Side chains at a nanobody interface with peptide-methionine (R)-S-oxide reductase

A proline on a target loop is the landmark of this site: the nanobody surrounds it with side chains from its framework and its binding loops (CDRs). The target is peptide-methionine (R)-S-oxide reductase, an enzyme that repairs oxidized methionine. All structures and binding effects here are model predictions, and experiments might show something different.

Target sequence: MAGINKSDEEWRAVLTKEQFRVLRQKGTEAPGTGEYDHHFANGVYTCAACDAPLYKSDTKFDSGCGWPAFFDAIPGAIKRNEDFSYGVIRTEIVCTNCGGHLGHVFKGESITAKYATHERHCVNSISLKFNQ

Starting nanobody: QVQLQESGGGLVQAGGSLRLSCAASGSTSGIDYMGWYRQAPGKEREFVAAIVLNTIKVYRDSVKGRFTISRDNAKNTVYLQMNSLKPEDTAVYYCAARSKLGLRYSDYWGQGTQVTVSS

Predicted starting complex, target first:
């Protein structure tokens, strides 16, 4: 993994407690509580930890799941890892630049059938900043 | 289809400058993302700088203040001015673009241009 390499202590110095819990400790924000859950302004979502561009606003859609949802990422923005949590395998997505946890990607759902990727990137709002 | 052609790479001494260019040709009217990535031998490709929605400039932290991205819309060309170059900037630099047609996005990558910074 290329990009920023900081210790947990260094990350705690620049992130809020909740940002650290999600970005570094793979936490999940409560559904429906995130700043960007129902946010549809025109711009770009960047990594809250390292400012790398992740998603353009025109790939955001309302999935009804309680988290920001995107059907496609900016080129090279994310890496995918298998995540074995709570006895199930899910595909984790992380920021390529800093390794920060973003959320998970789901493939083949009916809600995304109209998008060429056929993917839903379910992303914690606290992992994002918004730029206009 | 969009084709991307990088130019401007080369060998330069530490502290020197280079300007990279990425010219887009073909069906360019839908492009609203152009950016630079780099890949050193044995490493993964990493983000360097981008112009998003034609106005929003984003940089990786290690190049802020040294690199400047700009765009000439008339020529469909994006530039990366690289100043105060360091040996760790040595890499193949790739241009990337995204075009939109309705709900469809297509990503394009150039072939890359080598930048070598000697100490």
């Amino acid at each position: 993994m290329a990009g920023i390499n900081k210790s947990d202590e260094e990350w705690r110095a620049v992130l809020t407690k909740e940002q650290f819990r999600v970005l570094r400790q793979k936490g999940t924000e409560a559904p429906g509580t995130g700043e960007y859950d129902h946010h549809f302004a025109n711009g770009v979502y960047t990594c809250a930890a390292c400012d790398a561009p992740l998603y353009k606003s025109d790939t955001k859609f309302d999935s009804g799941c309680g988290w920001p949802a995107f059907f496609d990422a900016i080129p090279g923005a994310i890496k995918r890892n298998e995540d074995f949590s709570y006895g199930v395998i899910r595909t984790e997505i992380v920021c390529t630049n800093c390794g920060g946890h973003l959320g998970h990607v789901f493939k083949g759902e009916s809600i995304t059938a109209k998008y060429a990727t056929h993917e839903r990137h379910c992303v914690n709002s606290i992992s994002l900043k918004f730029n206009q | 289809q969009v084709q991307l052609q990088e130019s401007g790479g080369g060998l330069v001494q530490a502290g020197g400058s280079l300007r990279l260019s990425c010219a887009a040709s073909g069906s360019t009217s839908g492009i609203d993302y152009m950016g630079w990535y780099r890949q050193a031998p044995g490493k993964e490709r990493e983000f360097v700088a981008a112009i998003v929605l034609n106005t929003i400039k984003v940089y990786r932290d290690s190049v802020k203040g040294r690199f400047t991205i700009s765009r000439d819309n008339a020529k469909n060309t994006v530039y990366l001015q690289m100043n105060s170059l360091k040996p760790e900037d040595t890499a193949v630099y790739y241009c990337a673009a995204r075009s939109k047609l309705g709900l469809r996005y297509s990503d394009y990558w150039g072939q890359g241009t080598q930048v070598t910074v000697s100490s």

Numbering runs sequentially along each chain, not by an antibody scheme, and every substitution is in the binder. The proline, target P75, meets binder Y33, Y37, R98, D107 and W109. CDR2 lies against target G43, V44 and P53, while CDR3 covers a patch where the target's charged K56, D58 and D72 adjoin T59 and F71.

Variant 1. Y105→D, in CDR3, is predicted to impair binding. The tyrosine rests against target D58, T59 and F71 and hydrogen-bonds to D58. The variant has no reliable bound structure, but aspartate probably gives up the ring's packing while bringing a negative charge close to another. The starting design remains the current lead.

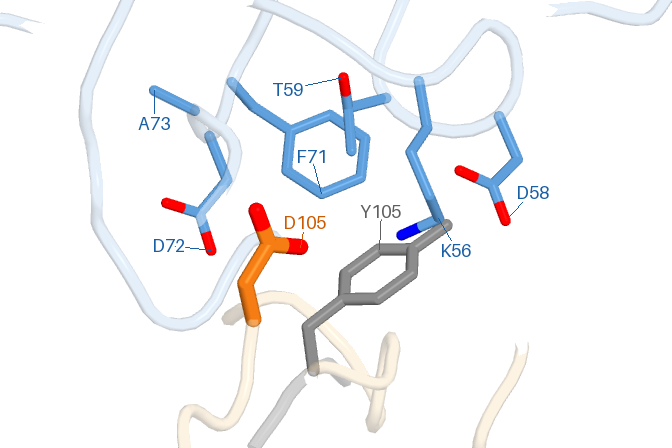
Y105→D laid onto the earlier design's pose, with the old side chain gray, the new one orange, and target residues including D58, T59 and F71 blue. In every panel, a dashed line is a polar contact in that particular model; the text follows the consensus of the predictions, so the two can differ.

Variant 2. With V52→L in CDR2, computed binding goes down. Valine fits against target V44 and K56, whereas the leucine cannot be placed with confidence. Both are hydrophobic, so the likely difficulty is leucine's extra length or different branching. Binder V52 stays.

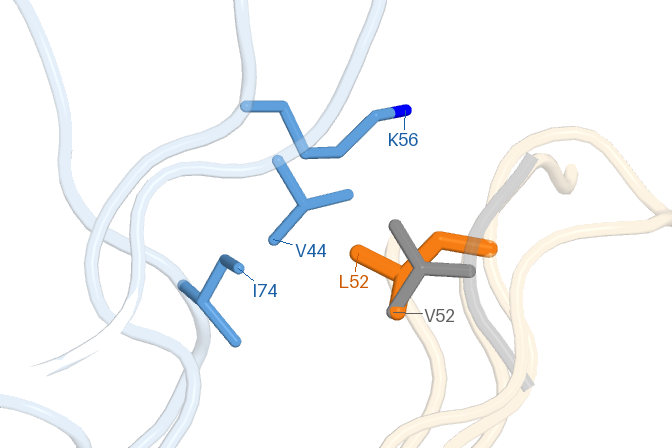
V52→L beside target V44, K56 and I74.

Variant 3. I56→H, also in CDR2, is expected to hurt badly. Isoleucine lies against target V44, N131 and Q132. No dependable pose emerges for histidine, but a flat, polar ring is plausibly a poor replacement for a branched hydrocarbon next to V44. The current lead is unchanged.

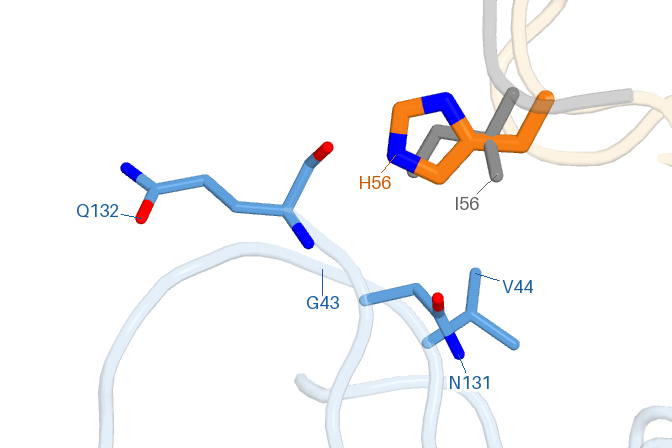
I56→H with target G43, V44, N131 and Q132.

Variant 4. Y33→K in CDR1 comes with L53→V in CDR2, and computed binding falls steeply. In the current lead, the tyrosine covers target I74 and P75, and the leucine touches target G43. The new contacts are uncertain. Lysine may suit the nonpolar patch poorly and valine may be too short, but their effects cannot be separated. Neither is kept.

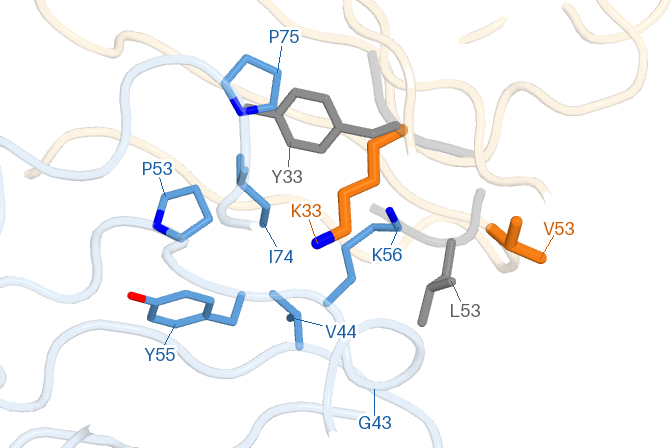
Y33→K and L53→V laid onto the earlier pose, near target G43, I74 and P75.

Variant 5. Together, D32→N in CDR1, V58→S in CDR2 and D107→H in CDR3 are predicted to impair binding severely. Binder D32 forms a salt bridge with target K56, while binder V58 and D107 rest on target P53 and P75, respectively. Without a trustworthy pose, we can only infer that the lost charge pair or poorer packing on the prolines contributes. The set is dropped.

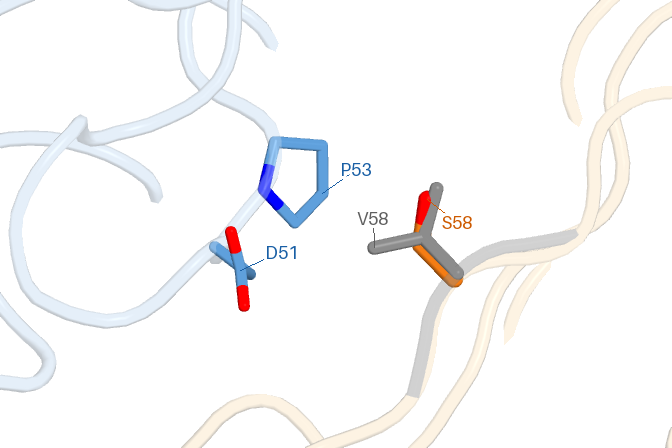
V58→S laid onto the earlier pose, with target D51 and P53.

Variant 6. With Y105→F in CDR3, computed binding goes up sharply. Phenylalanine keeps the packing on target D58, T59 and F71 and loses the hydrogen bond to D58. A hydroxyl must shed water to enter an interface, and this one's bond may not repay that cost. The variant becomes the current lead.

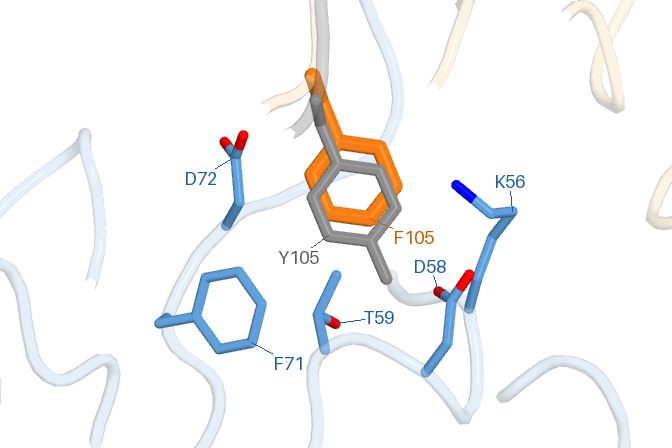
Y105→F against target D58, T59 and F71.

Variant 7. The CDR3 substitutions K100→R, L101→E and F105→Y are jointly expected to hurt greatly. Arginine preserves the salt bridge to target D58 but loses lysine's packing there, and binder position 101 makes no lasting contact in either form. Tyrosine restores its hydrogen bond to D58. Undoing variant 6 could explain much of the decline, though the other substitutions may contribute. Variant 6 remains the current lead.

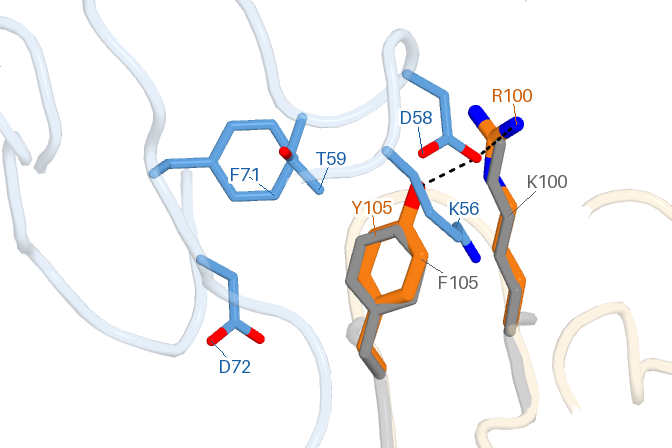
F105→Y and K100→R near target K56, D58, T59 and F71.

Variant 8. K57→I, in CDR2, leaves computed binding about the same. Neither side chain holds a steady contact with the target, which probably explains why exchanging a charge for a hydrocarbon matters so little. The substitution is not carried forward.

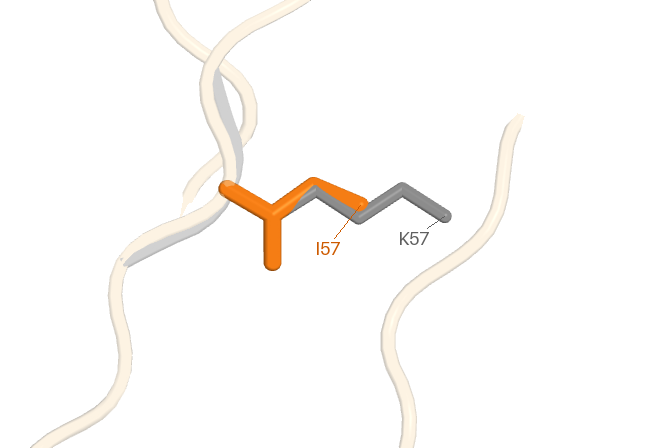
K57→I, with no target residue close enough to be drawn.

Variant 9. S106→Y, in CDR3, is predicted to impair binding strongly. The serine has no persistent target contact and the variant has no reliable pose, so contacts do not explain the result. A bulky ring might disturb the loop that presents binder F105. Serine is retained.

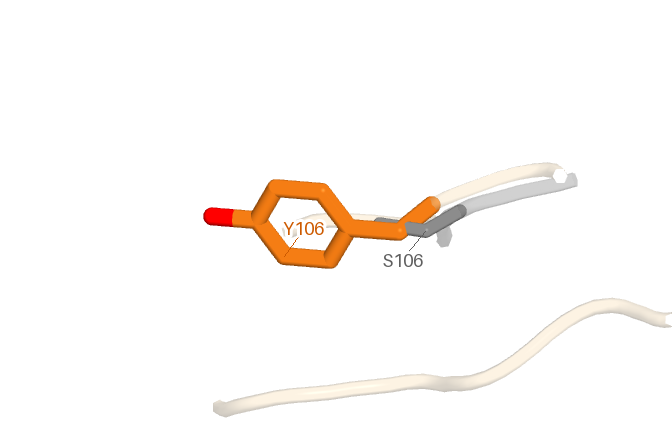
S106→Y, with no target residue within drawing range.

Variant 10. Computed binding drops a long way with I56→L in CDR2. In the current lead, isoleucine touches target G43, V44, N131 and Q132, of which leucine keeps only V44 and N131. New contacts elsewhere, binder Y37 with target G76 and binder D61 with target I4, do not compensate. Since the side chains are isomers, shape appears to matter here beyond hydrophobicity. Isoleucine stays.

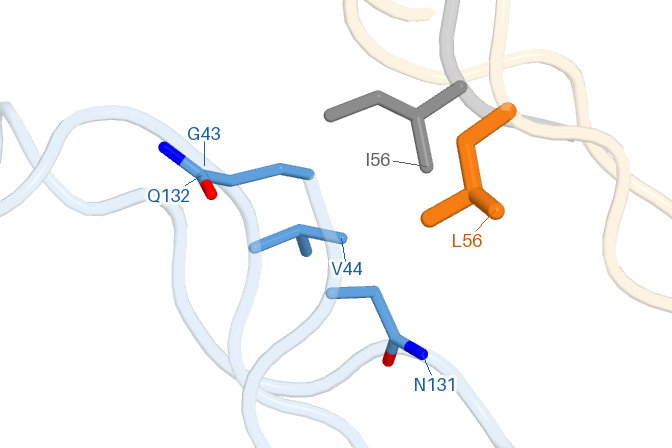
I56→L among target G43, V44, N131 and Q132.

Variant 11. V58→F in CDR2, with R98→Q and F105→Y in CDR3, is predicted to improve binding. Where valine touches only target P53, phenylalanine also reaches V44, T46 and N131, while binder I56 loses target G43, V44 and N131. Glutamine keeps arginine's contacts with target P75 and the A73 backbone. It gives up a salt bridge to target D72, but replaces a like-charge encounter with target K56 by a hydrogen bond. Tyrosine again bonds to target D58 and also touches K56. Elsewhere, binder Y37, K43 and V52 gain target G76, A2 and P53, respectively. Given variant 6, the gain probably comes from binder position 58, 98 or both. All three substitutions enter the current lead.

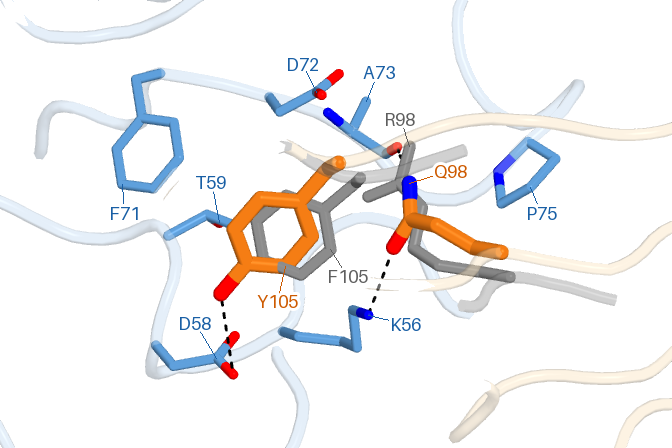
F105→Y and R98→Q with target K56, D58, F71, D72, A73 and P75.

Variant 12. Combining V52→Y in CDR2 with Q98→F and L103→R in CDR3 is expected to hurt severely. The valine sits among target V44, P53, K56 and I74, the glutamine bonds to target K56 and A73, and the leucine leans on target K114 and Y115. The new arrangement is unresolved. Tyrosine could crowd its site, phenylalanine cannot make those side-chain hydrogen bonds, and arginine could repel K114. None is adopted.

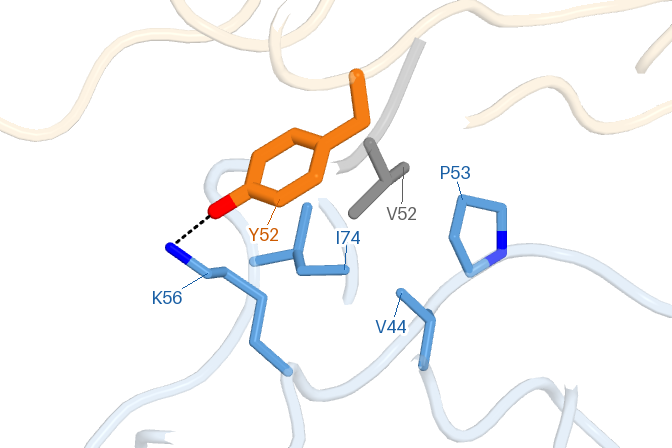
V52→Y among target V44, P53, K56 and I74.

Variant 13. With F58→V in CDR2 and L103→Y in CDR3, computed binding goes up. Valine only grazes the surface that phenylalanine covers, and binder I56 regains target G43 and V44. Binder Y37 loses target G76, and binder V52 loses target P53 and I74. Tyrosine keeps leucine's contacts with target K114 and Y115, adds F71, and forms a backbone-to-backbone hydrogen bond with A116. Broader aromatic packing is a plausible cause, although neither substitution is tested alone. This becomes the current lead.

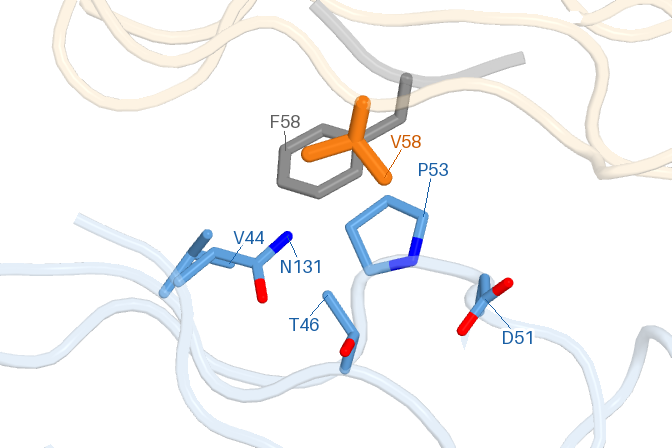
F58→V near target V44, T46, P53 and N131.

Variant 14. D32→V in CDR1, plus A96→I and D107→L in CDR3, sends computed binding far down. Binder D32 pairs with target K56, while binder A96 just brushes target P75 and D107 rests against it. The variant yields no convincing pose. Losing the salt bridge or crowding the proline could each outweigh the added hydrophobicity. The current lead stands.

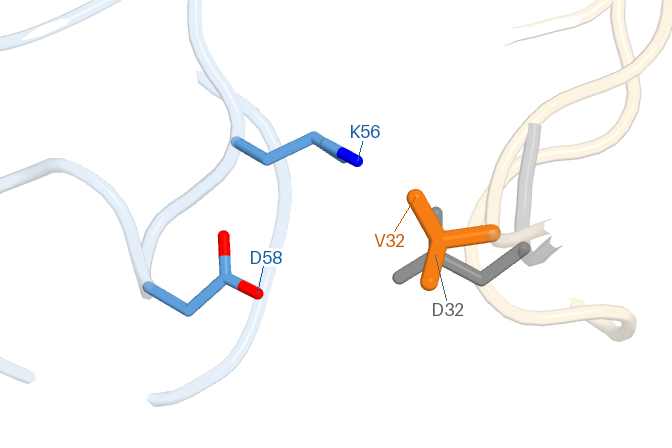
D32→V laid onto the earlier pose, beside target K56 and D58.

Variant 15. L53→D and I56→M in CDR2, with A96→P in CDR3, are predicted to impair binding greatly. Aspartate loses leucine's packing on target G43 and K56. Methionine keeps target V44 and reaches N131, but lets go of G43 and Q132. Proline, like alanine, only skims target P75, and binder Y103 loses its backbone bond to target A116. Weaker CDR2 packing or backbone strain from proline may be responsible. None is carried forward.

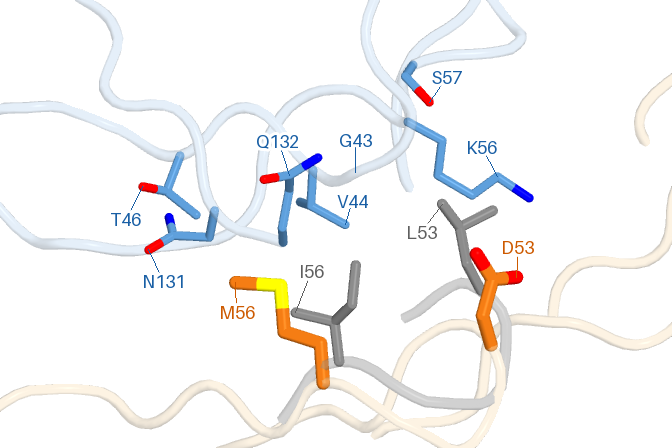
I56→M and L53→D with target G43, V44, K56, N131 and Q132.

Variant 16. Y105→W, in CDR3, is expected to hurt. Tryptophan still covers target D58, T59 and F71 and adds D72, but loses the K56 contact and the hydrogen bond to D58. Binder D32 gains packing on target K56, while binder Y103 loses target F71. Phenylalanine does well without that hydrogen bond, so bulk is the likelier problem. Tyrosine stays.

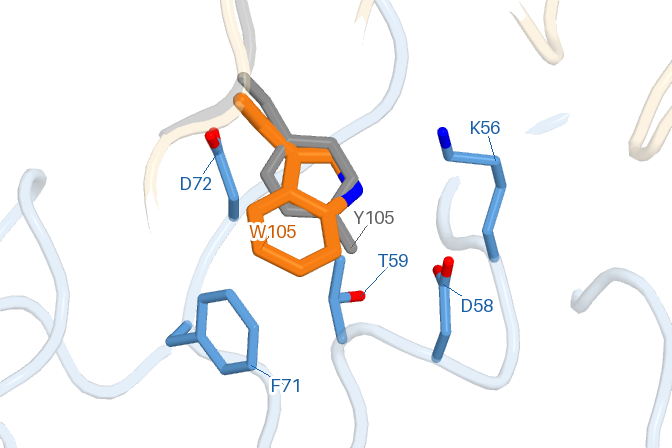
Y105→W against target D58, T59, F71 and D72.

Variant 17. Computed binding is essentially unchanged by R104→I in CDR3. Either side chain rests on target A116, suggesting that this contact needs no charge. Binder Y103 loses its backbone bond to A116, so that bond may contribute little. The substitution is not kept.

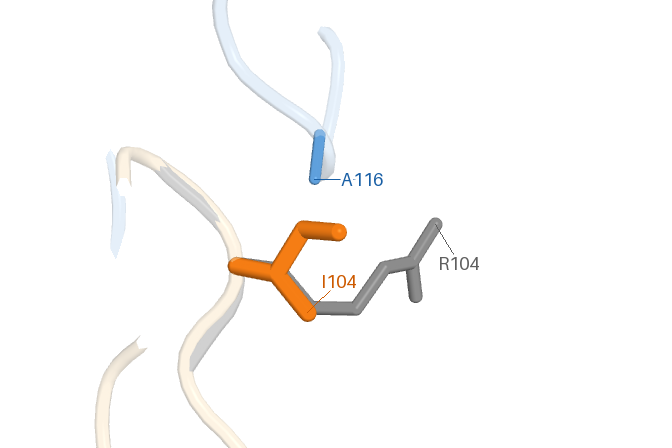
R104→I next to target A116.

The best design overall is variant 13: QVQLQESGGGLVQAGGSLRLSCAASGSTSGIDYMGWYRQAPGKEREFVAAIVLNTIKVYRDSVKGRFTISRDNAKNTVYLQMNSLKPEDTAVYYCAAQSKLGYRYSDYWGQGTQVTVSS

It differs from the start only by R98→Q and L103→Y, since binder positions 58 and 105 have returned to their starting residues. Together, these substitutions are predicted to improve binding greatly, and the interface is modelled with confidence.

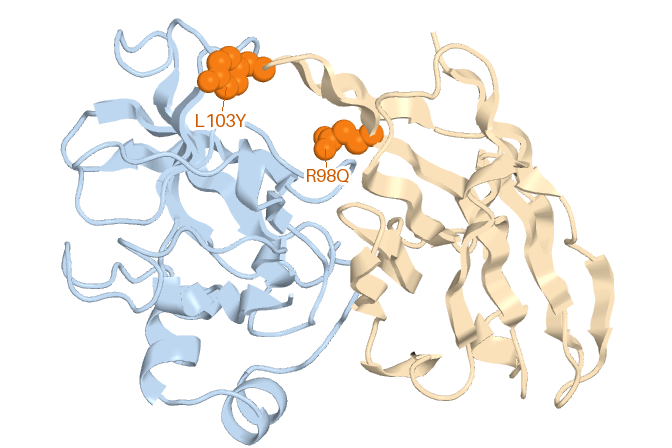
The final complex, with the target pale blue, the binder pale orange, and the side chains that differ from the start as orange spheres.

What does this target want from a binder? The predictions favor keeping target P75 enclosed by binder Y33, Y37, D107 and W109, and offering target K56 a salt bridge from binder D32. They favor neutral, hydrogen-bonding Q98 in combination with aromatic Y103, which spans target F71, K114 and Y115. Binder position 105 calls for a single aromatic ring. Phenylalanine far outperforms tyrosine in the direct comparison, though it is untested alongside Q98 and Y103.

Around target G43 and V44, the predictions favor closely fitted hydrocarbon side chains: binder V52, I56 and, on less direct evidence, L53. They argue against leucine at binder position 52, leucine or histidine at 56, aspartate or tryptophan at 105, and tyrosine at 106, even though the serine there has no steady target contact. Binder positions 57 and 104 each accept isoleucine with little change in computed binding.